The target is the Sigma-70 family RNA polymerase sigma factor of Mobilisporobacter senegalensis.

Target sequence: MIIVNYTKYELDDFFNKVFLEMYEEIFRYVRRLTNDSRVLEDILQETFFEAYKKIDILIEHENYRGWIYKTARFKALKLNSRVRKTDNKQVELVLSEVQELGQHDQYDFITYADYKEVLSESEFNYLYKHYIEGYTYEELALEENIQIGACKMRMSRILKKLRKSLIYK

Starting minibinder: DLEKLIEEAKELLKSGNEEDFEKAVKLYKKIKEIIHKNGDPDSKESRKLRKELTIIYVKIRRLQMQ

All structures and binding outcomes here are computed predictions, not measurements.

The L53F/Y57A mutant is predicted to lose affinity relative to the starting design. Binder Y57 lies against target Q45 and hydrogen-bonds to target E46, and alanine keeps only the packing. Binder F53 meets target E41, which the leucine only grazed. The missing hydrogen bond is a plausible cost, though either replacement could be responsible.

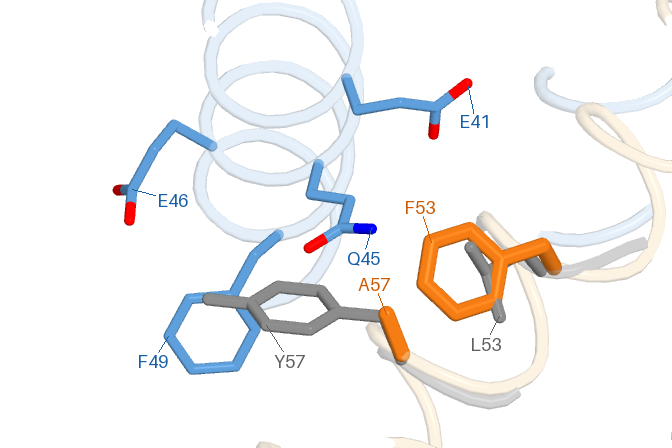
L53F/Y57A beside target E41, Q45, E46 and F49, with old side chains in gray, new ones in orange and target residues in blue. Only one of the repeated predictions is pictured each time, with dashes for its possible hydrogen bonds; the description keeps to bonds found in a majority of the models.

Here T54Y sharply lowers predicted binding. Binder T54 nestles among target F19, Y23, Q45 and F48, and with tyrosine there the model cannot place the binder reliably. The ring is probably too large for a site already walled by aromatic side chains.

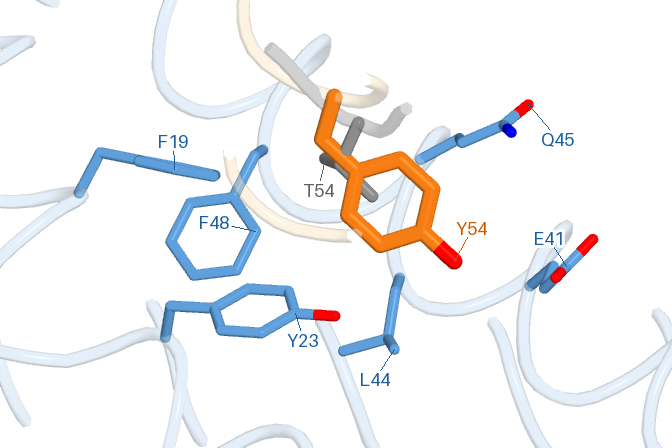
T54Y among target F19, Y23, Q45 and F48.

The model says K51R/L53A weakens the interface. At binder position 51, arginine preserves lysine's packing on target F19 and Y23 and the backbone hydrogen bond to the latter. Alanine gives up leucine's light touch on target E41 and Q45. Nearby, binder R50 gains target F27 while binder T54 loses target F48, so the helix may sit less snugly.

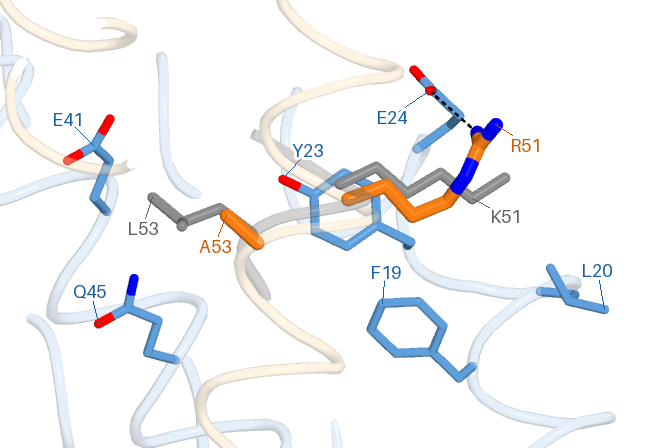
K51R/L53A near target F19, Y23, E41 and Q45.

As far as predicted binding goes, R61D/R62K is highly detrimental. The two binder arginines form salt bridges with target E46 and D12 and rest on target F49 and Y52, respectively. The mutant has no dependable bound arrangement. Aspartate facing target E46 suggests charge repulsion, but its effect cannot be separated from the lysine's.

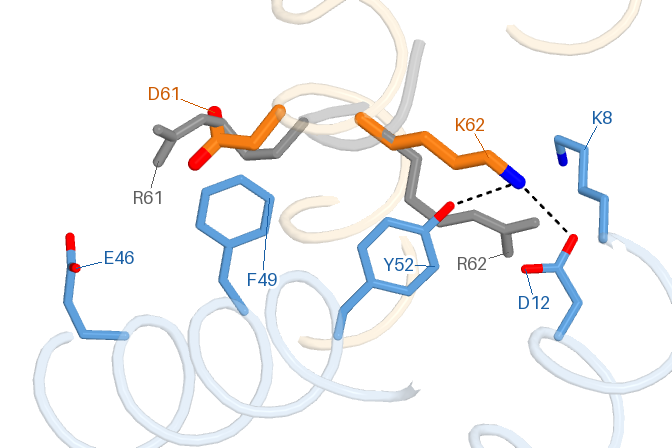
R61D/R62K with target D12, E46, F49 and Y52.

H36F/P41I is flagged as likely to leave affinity about the same. Phenylalanine retains histidine's packing on target R38 and E41 and adds target S37. In the binder loop, isoleucine reaches target R31 and L40 as well as S37, the proline's partner. The broader contact brings no clear benefit, and the starting sequence remains the working design.

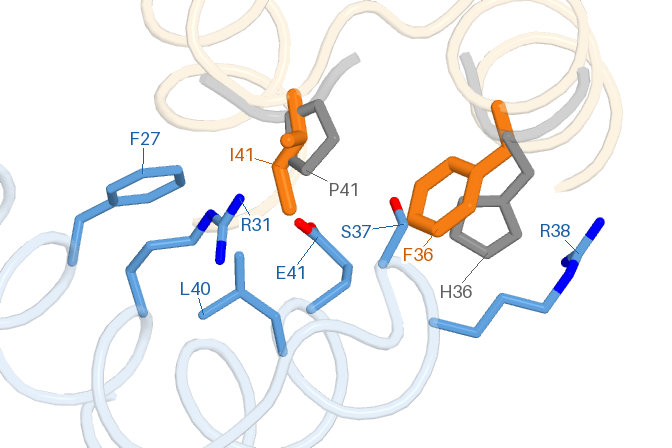
H36F/P41I beside target R31, S37, R38, L40 and E41.

The R61M/R62Q mutant is expected to lose affinity. Methionine still covers target F49, and glutamine still packs against and hydrogen-bonds to target Y52. The salt bridges to target E46 and D12 are gone, which suggests that at least one of them matters.

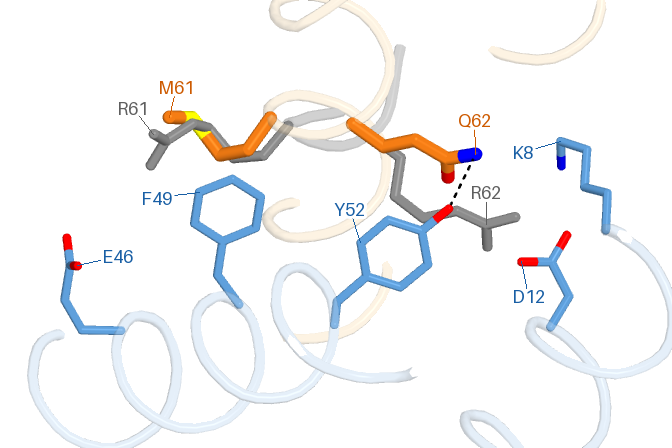
R61M/R62Q near target D12, E46, F49 and Y52.

Here R61E lowers computed binding. Glutamate stays against target F49 but puts a like charge where arginine paired with target E46. Binder Y57 also loses its hydrogen bond to that residue, and binder H36 loses contact with target E41. The arginine appears to supply both attraction and support for the neighbouring tyrosine.

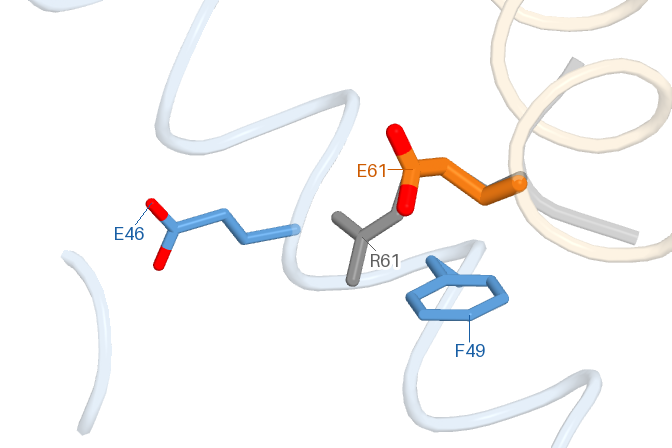
R61E with target E46 and F49.

According to the model, L53Y weakens the interface. Tyrosine presses on target E41 where leucine hardly reached, but other contacts give way: binder K32's salt bridge to target D42, binder H36's packing on target R38, and binder K51's backbone hydrogen bond to target Y23. Making room for the ring may disturb the surrounding fit.

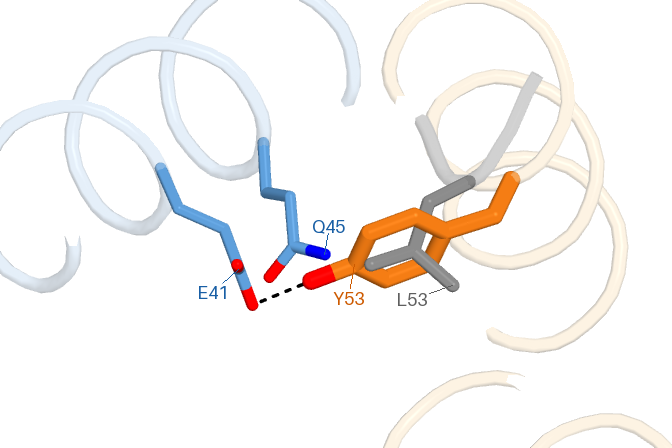
L53Y beside target E41 and Q45.

For predicted binding, K32R/D42Q is roughly neutral. Binder R32 maintains lysine's salt bridge with target D42, though it approaches the positive target R38. Binder Q42 still touches target R31 without aspartate's salt bridge, and binder R47 comes near that same positive charge. This loop salt bridge seems dispensable, and neither replacement is kept.

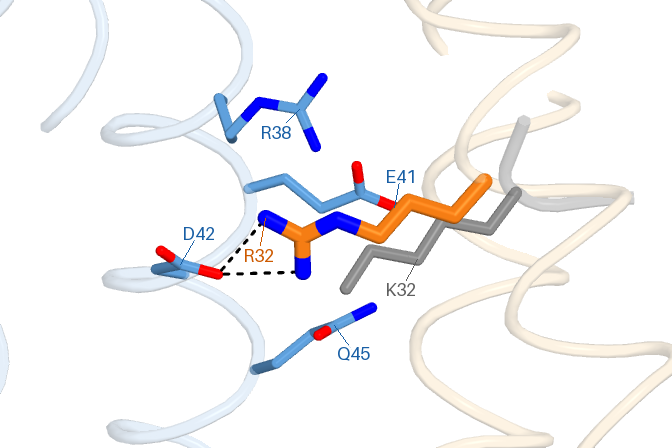
K32R near target R38, E41, D42 and Q45.

P41I is flagged for a predicted affinity gain. Proline in the binder loop touches only target S37, whereas isoleucine also lies against target R31, plausibly using the hydrocarbon stretch of that arginine as a packing surface. The earlier neutral pairing suggests that H36F offsets this benefit. P41I enters the working design.

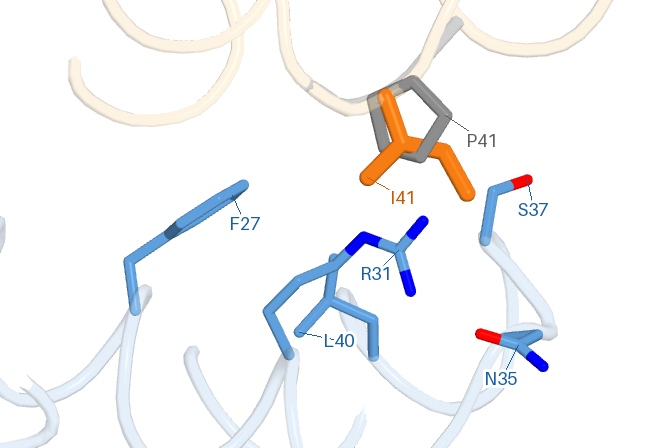
P41I among target F27, R31, N35, S37 and L40.

The H36Y/K51W mutant is predicted to bind far more weakly than the new working design. Tyrosine keeps contact with target R38 but trades histidine's hydrogen bond to target S37 for packing on target E41. Tryptophan retains lysine's contacts with target F19 and Y23 and adds target L20. These contacts do not explain so large a loss.

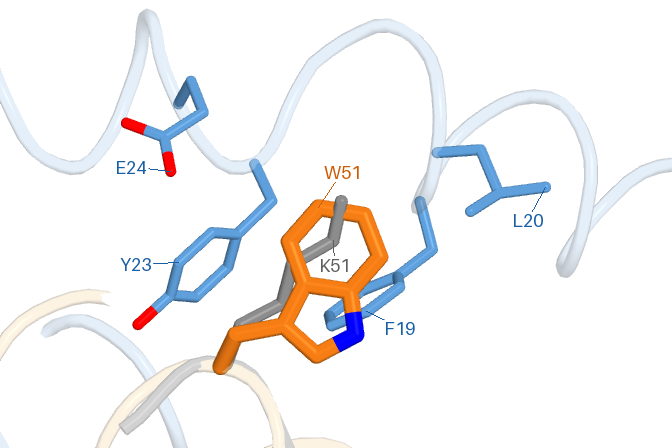
K51W with target F19, L20, Y23 and E24.

Here I55A/R62A raises predicted binding. Binder A55 still touches target F19, as isoleucine did, and binder A62 still touches target Y52, although arginine's hydrogen bond to that ring and its salt bridge to target D12 disappear. Smaller side chains may let the helix settle more comfortably against the aromatic surface. Neither replacement can be credited alone, and both join the working design.

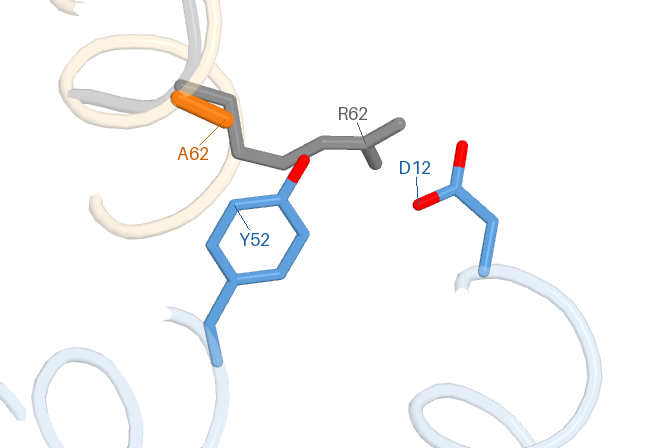
R62A beside target D12 and Y52.

The model says R50F/L53F greatly weakens the interface. Binder F50 packs against target Y23, E41 and L44, replacing R50's backbone hydrogen bond to target Y23. Binder L53 now rests on target E41, which phenylalanine only skims. Binder I41 and K59 gain packing, but binder Y28, K32 and E33 lose their respective contacts with target Q45, E41 and R38. The added rings may displace the binder's second helix.

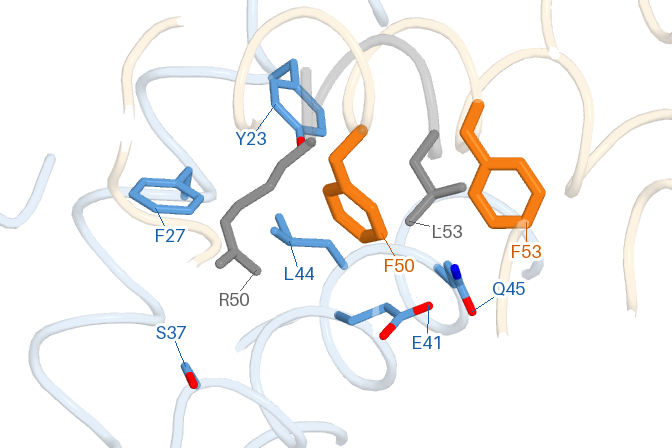
R50F/L53F near target Y23, E41, L44 and Q45.

As far as modelled binding goes, L13V/Y57A is detrimental. Position 13, in the binder's first helix, makes no lasting target contact with either side chain. Alanine at 57 again keeps target Q45 but forfeits the hydrogen bond to target E46, and binder T54 again loses target F48. The recurrence points to Y57A, though it is never tested alone.

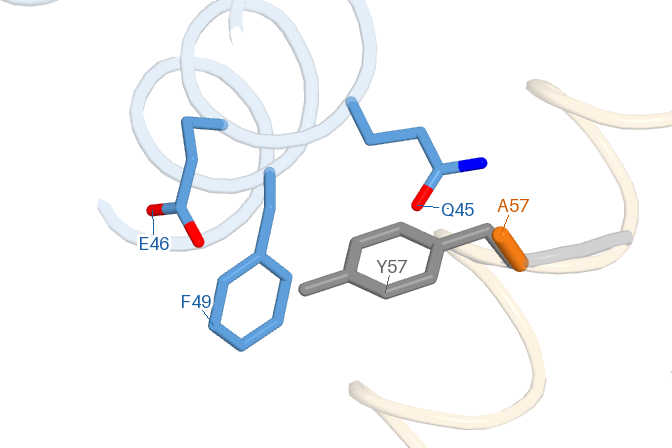
Y57A with target Q45, E46 and F49.

F21L is flagged as making little difference to predicted affinity. Neither phenylalanine nor leucine steadily engages the target from this site in the binder's second helix, so exchanging these hydrophobic side chains probably leaves the binding face undisturbed. The working design keeps F21.

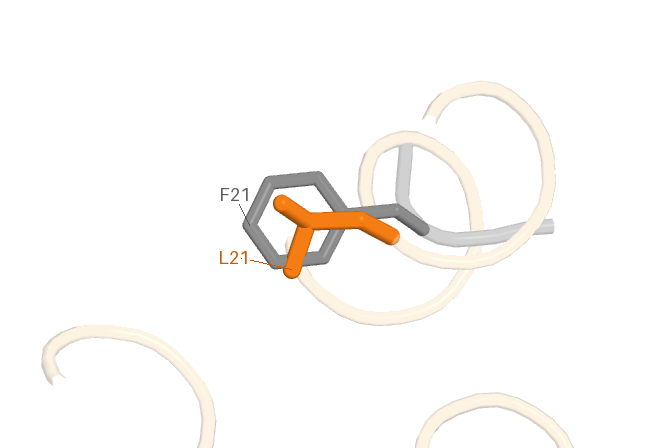
F21L, with no target residue close enough to draw.

The R61W/M65I mutant is expected to lose affinity. Both new side chains still meet target F49, but tryptophan cannot form arginine's salt bridge to target E46, and isoleucine lacks methionine's contact with target K53. Binder Y57's hydrogen bond to target E46 also goes. Either replacement may contribute to the loss.

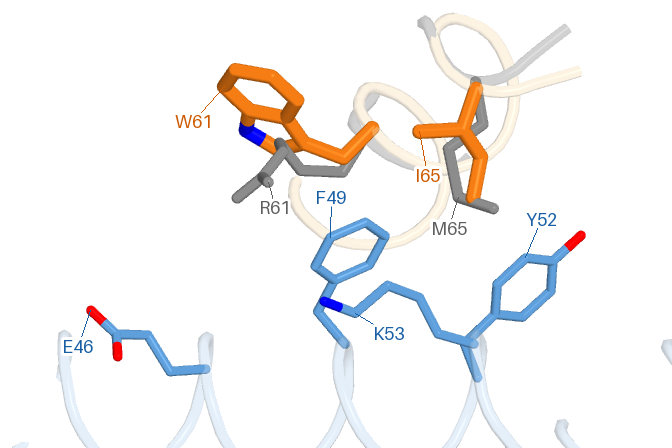
R61W/M65I beside target E46, F49, Y52 and K53.

Here R61L lowers predicted binding. Leucine preserves the packing on target F49, yet target E46 loses both the salt bridge and binder Y57's hydrogen bond. Binder E33 also parts from target R38. Since leucine introduces no repelling charge, the result suggests that hydrophobic contact alone cannot substitute for arginine.

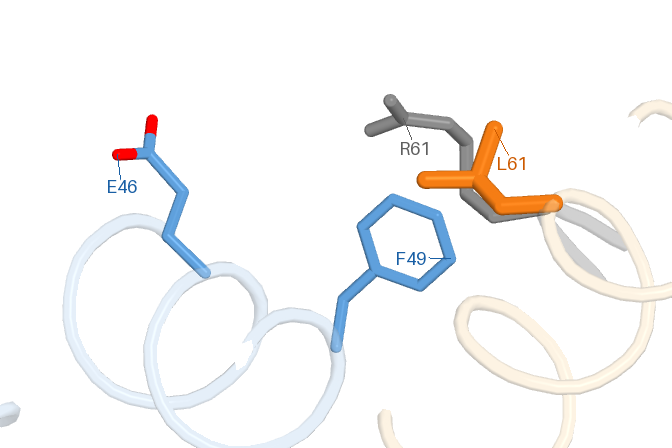
R61L near target E46 and F49.

In the model, L63K leaves the interface about as strong as before. Although it sits on the binder's main contact helix, position 63 has no persistent target partner as leucine or lysine, which may be why the charge is tolerated. The replacement is not carried forward.

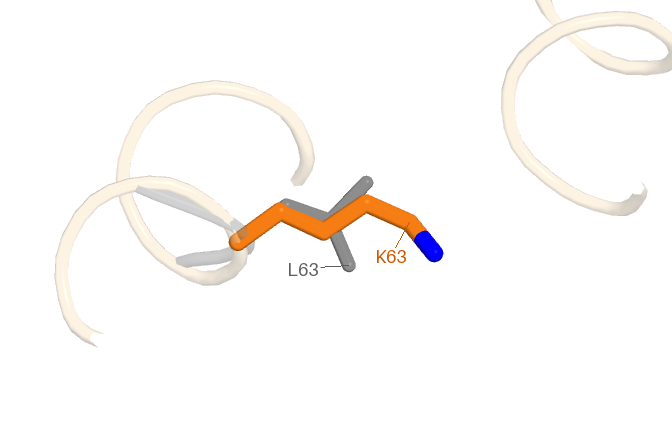
L63K, with no target residue near enough to show.

The best design overall is P41I/I55A/R62A, predicted to bind far better than the starting minibinder.

Final sequence: DLEKLIEEAKELLKSGNEEDFEKAVKLYKKIKEIIHKNGDIDSKESRKLRKELTAIYVKIRALQMQ

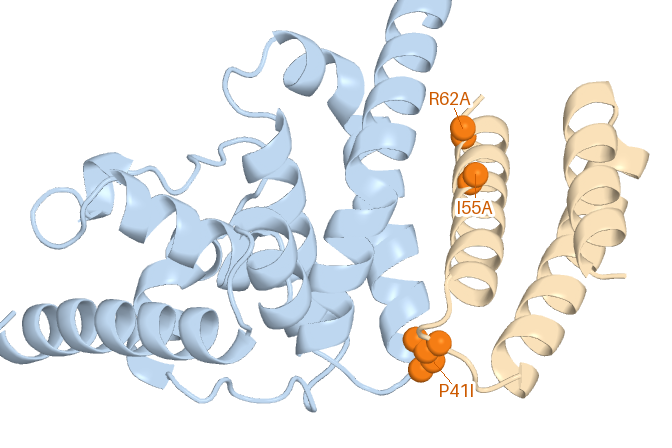
The final complex, with the target in pale blue, the binder in pale orange and the P41I/I55A/R62A side chains as orange spheres.

The predictions favor a binder whose third helix lays compact side chains against the target's aromatic surface. Binder T54 and V58 between them cover target F15, F19, Y23, F48, F49 and Y52, and alanines at binder positions 55 and 62 are preferred as a pair. Target E46 calls for polar partners: binder R61, which does better than every mutant bearing an acidic or hydrophobic residue there, and probably the hydroxyl of binder Y57. In the binder loop, isoleucine at 41 is favored over proline for packing on target R31 and S37.

Around these positions, the best model keeps long side chains at binder R47, K51 and M65, reaching target E24, Y23 and K53 respectively, while binder Y28, E33 and H36 make polar contacts with the target's R38, E41 and Q45 patch. The predictions argue against tyrosine at binder position 54 or 53 and against losing the partners of target E46. They also disfavor the aromatic pairs H36Y/K51W and R50F/L53F, where added packing comes with much weaker computed binding.